# Reading a minibinder's interface with a Streptomyces DUF6233 protein

The starting design is a 74-residue minibinder that lays its first helix across the target, a DUF6233 domain-containing protein from Streptomyces, possibly represented by just one domain. Structures and binding outcomes here all come from computation, and none is measured.

Target sequence: MSESGGISDLDKNRALADWLEWQLHRTRNRIRELEVEERQEQRAHERGQAEQSWKIQPNLSRDTAMLHRGGCSLSPQLGFINREEAIIALNEPDIEACRICHPEKGLRAA

Starting binder: MSLSAAERRFRRILRRIRVKAIVSREARKLGLSREEVREVVERTMRQLDRSGEDNFSNPELARLVKRVIAEVRQ

A model of the two together, with the target as the first chain:
């Protein structure tokens, strides 16, 4: 059953609305994908930073400090230093290496 | 407003480590002796201690270290 004449303005706007709704669904799906990717990239960056960094934790009752790996759960998330600084810290007389996370492993390998 | 004595000691330990790292890099570039390195670190820390400021950026520390090196080598 074919109808003579063109498509009504009502029909044109109904078709447009359907197309826009479909486009909206596609865009929302793409946004969700990008959000997942962004979270994964952030987690990977944070993990890499924690594994490639060290921390200095003060002994509040003495003039000493303890060196930890950046990911060590035994110390707070502050006092971060890089590898070169960690090597220097390990050789300081008032800094001790954590006996649990063993931050010295891999630092002395030249 | 006031920092605990423990917090100030901790910041000084971190600052010392950072200064030593900067001086080590400059020593490799300039061929500083062990004695020169020790003197530069000591003078730099003395100046930082007297300044009363607690926050120095690494570029600020590097500029100060370079100035102290020039003084030591004169």
């Amino acid at each position: 059953m074919s109808e003579s004449g063109g498509i009504s303005d009502l029909d044109k706007n109904r078709a447009l609305a359907d197309w826009l709704e479909w486009q909206l669904h596609r865009t929302r799906n793409r946004i969700r994908e990008l959000e997942v990717e962004e979270r994964q990239e952030q987690r990977a960056h944070e993990r890499g930073q924690a594994e490639q960094s060290w921390k200095i934790q003060p002994n509040l009752s003495r003039d000493t400090a303890m060196l930890h790996r950046g990911g060590c759960s035994l110390s707070p998330q502050l006092g971060f230093i890089n590898r070169e600084e960690a090597i220097i810290a390990l050789n300081e007389p008032d800094i001790e290496a954590c006996r649990i996370c063993h931050p010295e492993k891999g630092l002395r390998a030249a | 407003m006031s920092l605990s004595a423990a917090e100030r000691r901790f910041r000084r330990i971190l600052r010392r480590i950072r200064v030593k790292a900067i001086v080590s890099r400059e020593a490799r570039k300039l061929g500083l002796s062990r004695e020169e390195v020790r003197e530069v670190v000591e003078r730099t820390m003395r100046q930082l201690d007297r300044s009363g400021e607690d926050n120095f950026s690494n570029p600020e520390l590097a500029r100060l270290v370079k100035r102290v090196i020039a003084e030591v080598r004169q």

The binder's F10, I13, L14 and I17 cover a largely nonpolar target patch that includes I56, P58, A89 and I95. Around them, binder R9, R16, R18, K20, R25 and R28 form salt bridges with the target's acidic D63, E84, E85, E92 and D94.

Each variant is built on, and compared with, the template: the best design so far. All changes are to the binder.

## Variant 1

Problem: What do I13→R and L14→M do in helix 1?

Solution: The pair is predicted to be advantageous and enters the template. R13 keeps isoleucine's contact with target I95 and adds a salt bridge and backbone hydrogen bond to target D63. M14 rests on target I56, as leucine did. Arginine's long stem and charged tip plausibly suit this border between nonpolar and acidic surface, though neither change is tested alone.

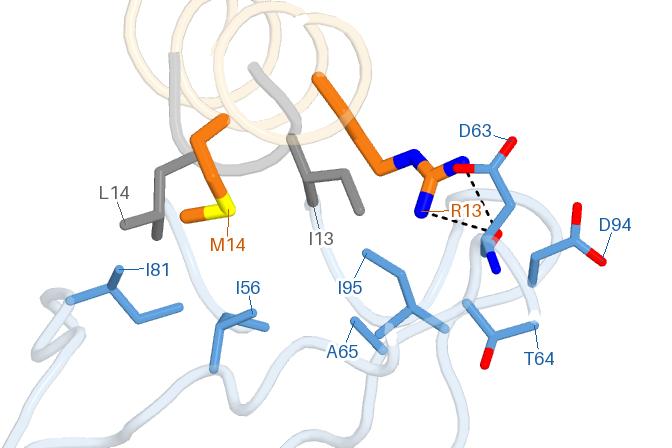
I13→R and L14→M near target I56, D63 and I95, with old side chains gray, new ones orange and target residues blue. In every panel, a dashed line is a polar contact in that particular model; some don't hold up in repeat predictions, and the text doesn't count them.

## Variant 2

Problem: How do E7→F and M14→T fare in the same helix?

Solution: Computed binding goes down. F7 settles against target L60, which glutamate only grazed, but T14 loses target I56. Threonine may be too short to reach it.

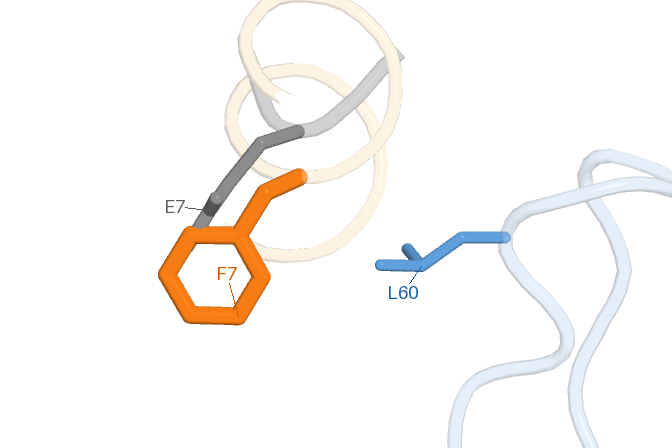
E7→F beside target L60.

## Variant 3

Problem: What follows from E7→Y, M14→F and I17→V?

Solution: The variant ranks far worse and adopts a different pose. Y7 now meets target I88 and E92, F14 covers target I56, A65 and I95, and position 17 leaves the target's helix for I56, P58 and G79. The new rings may favor this rearrangement, but no single change can be blamed.

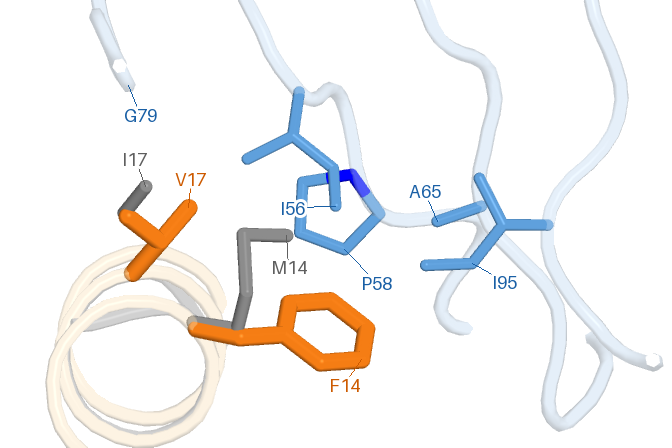
M14→F and I17→V near target I56, P58 and I95, with the old binder laid onto the new pose.

## Variant 4

Problem: What happens when R9→Q and R13→A replace two arginines?

Solution: Computed binding drops sharply, and no reliable pose emerges. Both arginines formed salt bridges with target D63, so removing them together probably leaves this end of the helix unanchored.

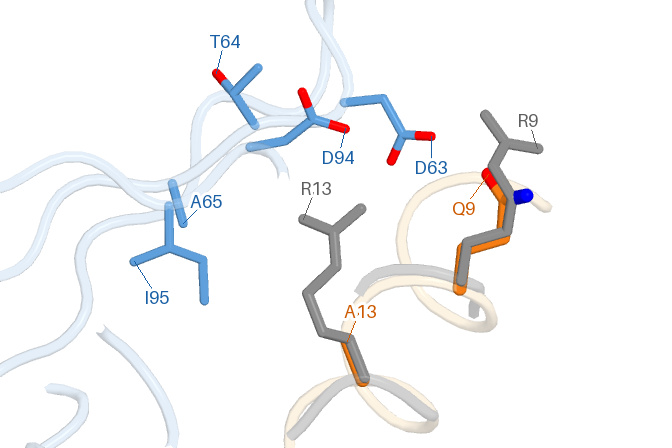
R9→Q and R13→A laid onto the template's pose, near target D63, D94 and I95.

## Variant 5

Problem: How does R13→M fare alongside K66→L in helix 3?

Solution: The pair is predicted to be tolerated, with about the same rank, so the template stays. M13 keeps target I95 but gives up the bonds to target D63, while position 66 lies outside the interface. Here a long neutral chain seems sufficient, perhaps because binder R9 remains available to D63.

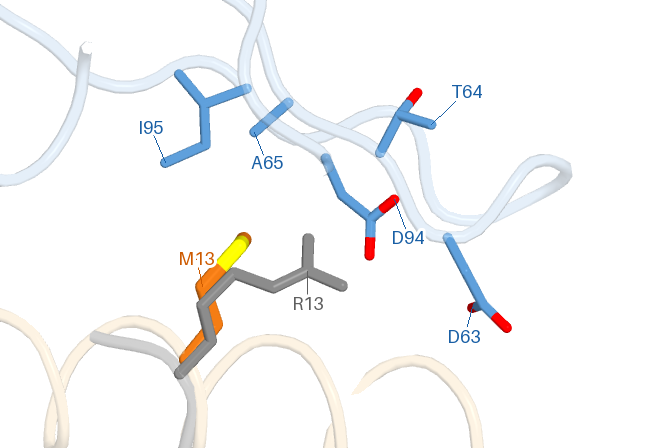
R13→M near target D63 and I95.

## Variant 6

Problem: What comes of F10→A, with T44→S and R50→E in helix 2?

Solution: This variant ranks better and becomes the template. A10 retains only target P58, where phenylalanine also touched I56 and L60. Binder R13, however, gains packing against target T64, A65 and D94. Removing the ring may let it settle closer, although indirect effects from positions 44 and 50, both away from the target, remain possible.

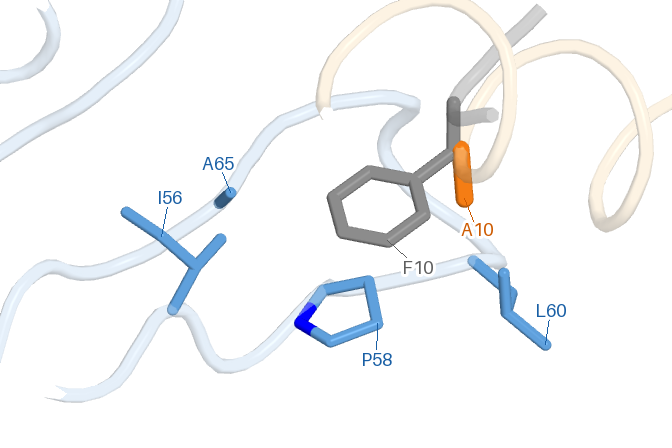
F10→A near target I56, P58 and L60.

## Variant 7

Problem: How do M14→R and R16→H affect the ranking?

Solution: The variant ranks worse. In the template, M14 touches target I56, G79 and I81, whereas R14 keeps only I81. H16, shorter and mostly neutral, loses arginine's salt bridges to target E92 and D94. Either loss could be responsible.

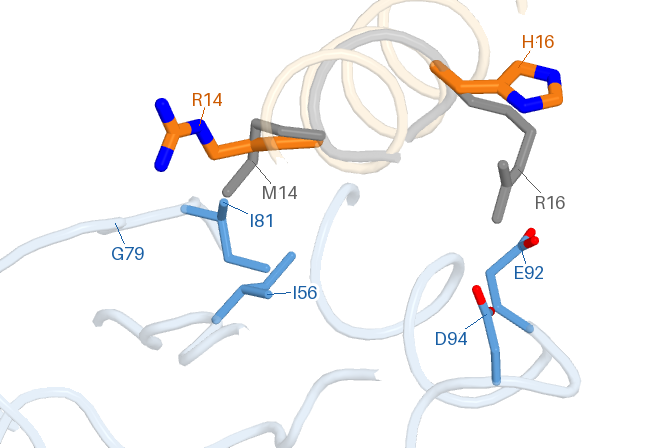
M14→R and R16→H near target I56, I81, E92 and D94.

## Variant 8

Problem: What do I17→Q and A21→G do further along helix 1?

Solution: They are predicted to be severely damaging, leaving the binder's placement uncertain. I17 lay against target E85 and A89, and A21 against E85. Glutamine brings a polar group to a packing site and glycine tends to destabilize helices, so both may contribute.

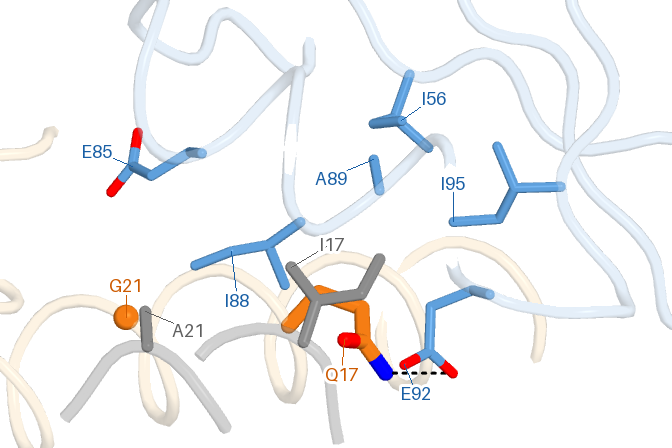
I17→Q and A21→G near target E85, I88 and A89.

## Variant 9

Problem: Where do A10→L, R13→N and R28→N leave the design?

Solution: Computed binding goes down. L10 extends from target P58 to I56 and G79, but the short N13 only brushes the surface, surrendering the salt bridges to target D63 and D94. N28 loses the bridge to target E84. The added packing apparently cannot compensate.

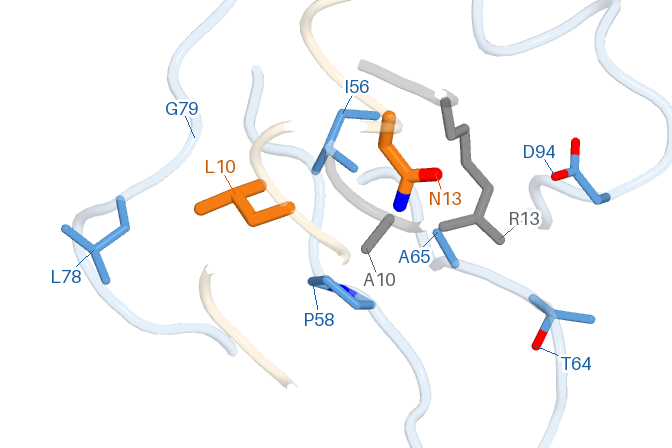
A10→L and R13→N near target I56, P58, G79 and D94.

## Variant 10

Problem: What is the effect of A6→V with R13→D?

Solution: The variant ranks much worse. V6 keeps target L60 and adds P58, but D13 abandons arginine's contacts and puts a negative charge near target D94. Repulsion, together with the lost salt bridges, is the likely cause.

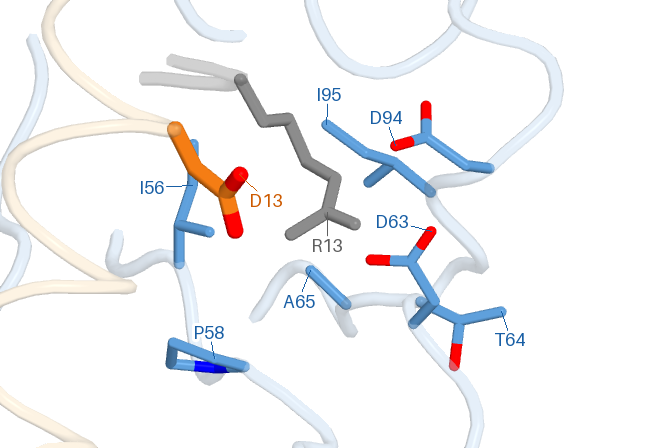
R13→D near target D63, D94 and I95.

## Variant 11

Problem: And if R13→D comes with A10→S and R18→L?

Solution: Computed binding falls steeply, and the model cannot place the binder with confidence. Besides reversing the charge at 13, the variant puts a polar serine where alanine met target P58. It also removes R18's salt bridge to target E85 and hydrogen bond to the backbone of F80. These effects cannot be separated.

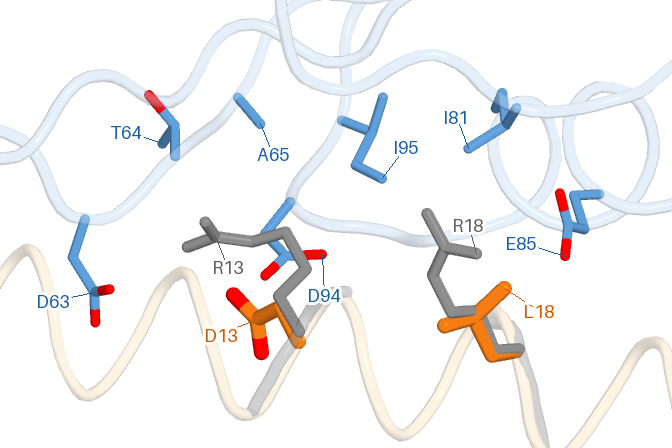
R13→D and R18→L laid onto the template's pose, near target D63, E85 and D94.

## Variant 12

Problem: What results from E7→K, R13→K and R16→M?

Solution: The combination is predicted to be damaging. K7 touches target L60, as E7 does in this template. K13 keeps target D94 and I95 but loses D63, T64 and A65, perhaps because lysine lacks arginine's broad, hydrogen-bonding tip. Neutral M16 forfeits both salt bridges and scarcely reaches target E92.

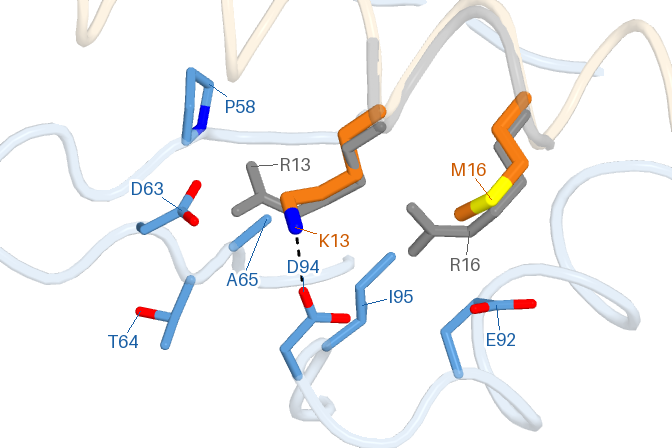
R13→K and R16→M near target D63, E92 and D94.

## Variant 13

Problem: How do A10→F and R13→M perform together?

Solution: They rank worse. F10 regains target I56, and M13 preserves the packing on target T64, A65, D94 and I95, but the salt bridges and backbone hydrogen bond at 13 disappear. Methionine was tolerated in variant 5, where the template already had F10, so arginine may offer more when alanine occupies position 10.

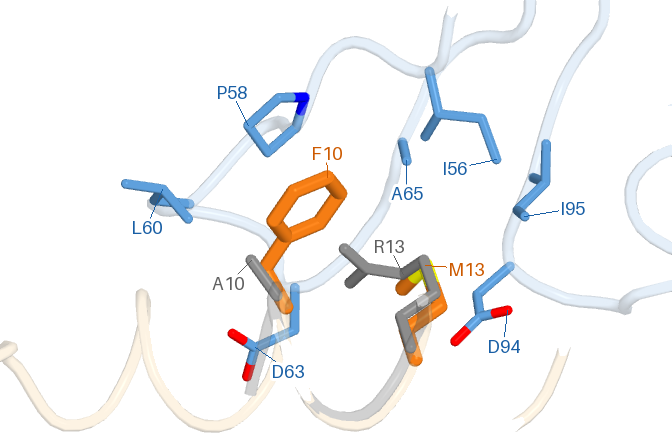
A10→F and R13→M near target I56, P58, D63 and D94, with the old binder laid onto the new pose.

## Variant 14

Problem: What do I17→V and R18→K do, together with N55→R in a loop?

Solution: Computed binding goes up, and all three are carried forward. Although smaller, V17 adds target I56 and I88 to its contacts with E85 and A89, suggesting a closer fit. K18 keeps the salt bridge to target E85 but loses the hydrogen bond to F80. R55 makes no lasting contact, yet the credit cannot be divided. Valine's presence here suggests it did not by itself cause the setback in variant 3.

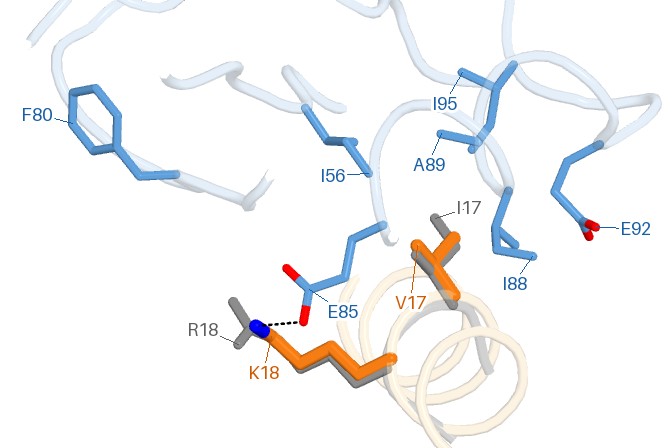
I17→V and R18→K near target I56, E85, I88 and A89.

## Variant 15

Problem: How does the design respond to M14→R and K20→Y?

Solution: It ranks far worse, with no dependable binding arrangement. Charged arginine replaces methionine at the nonpolar patch of target I56, G79 and I81. Tyrosine cannot reproduce the salt bridge to target E92 made by K20, which also lay against I88. Both mismatches may matter.

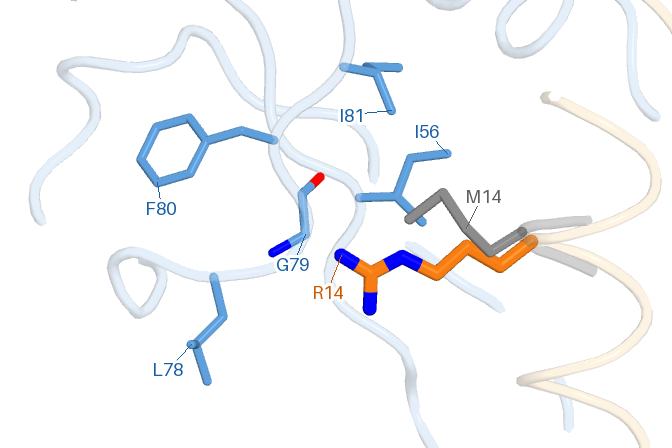
M14→R laid onto the template's pose, near target I56, G79 and I81.

## Variant 16

Problem: What about S2→P in a loop, R34→P in helix 2 and I69→V in helix 3?

Solution: Computed binding is essentially unchanged, and the template is retained. None of these positions steadily touches the target before or after, which probably explains why.

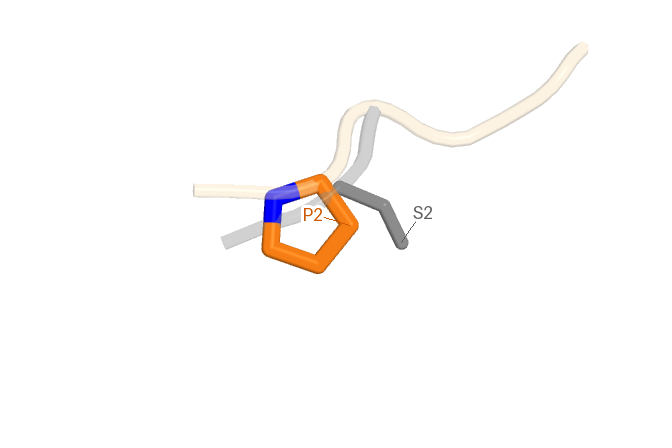
S2→P, with no target residue close enough to draw.

## Variant 17

Problem: What happens with R9→A, A10→V and R13→H?

Solution: The changes are predicted to be highly damaging. A9 and V10 touch target P58, and H13 touches target I56 and A65, but both arginines' salt bridges vanish, along with the backbone hydrogen bonds to target D63 and T64. As in variant 4, losing the two positive charges together is the likeliest explanation.

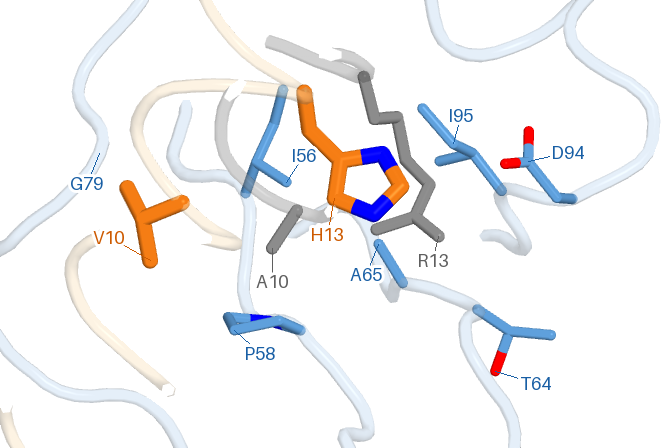
A10→V and R13→H near target I56, P58, A65 and D94.

## What the target wants

The best design is variant 14, which ranks far better than the start and has a confidently predicted interface. It carries F10→A, I13→R, L14→M, I17→V, R18→K, T44→S, R50→E and N55→R.

Final binder: MSLSAAERRARRRMRRVKVKAIVSREARKLGLSREEVREVVERSMRQLDESGEDRFSNPELARLVKRVIAEVRQ

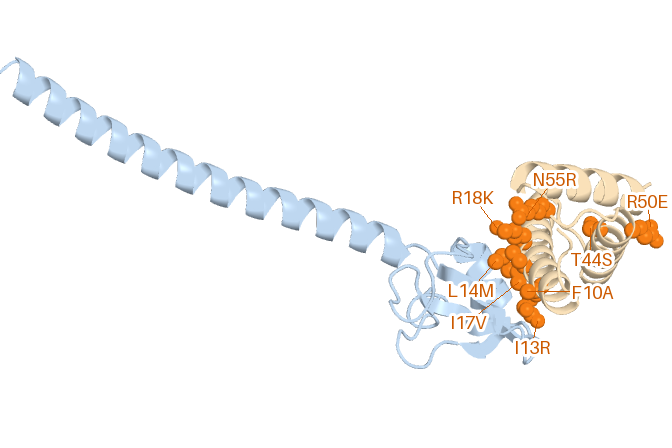
The final complex, with the target pale blue, the binder pale orange and side chains that differ from the start as orange spheres.

The predictions favor a helix with modestly sized nonpolar side chains along its contact face: A10 against target P58, M14 against I56, G79 and I81, and V17 against I56, E85, I88 and A89. Binder A6 and A21 flank these, meeting target L60 and E84/E85 respectively.

They also favor positive charges around that face. Binder R13 packs on target I95, bridges D63 and D94, and bonds to the backbone of D63 and T64. Binder R9 supports it at target D63, R16 pairs with E92 and D94, K18 with E85, K20 with E92, and R25 and R28 with E84.

Because changes came in groups, the cautions are inferences. The predictions argue against an acidic or short side chain at binder position 13, removing R9 and R13 together, or giving up the charge at 16. They also disfavor polar or charged residues at 14 and 17, and aromatic rings added simply to increase contact.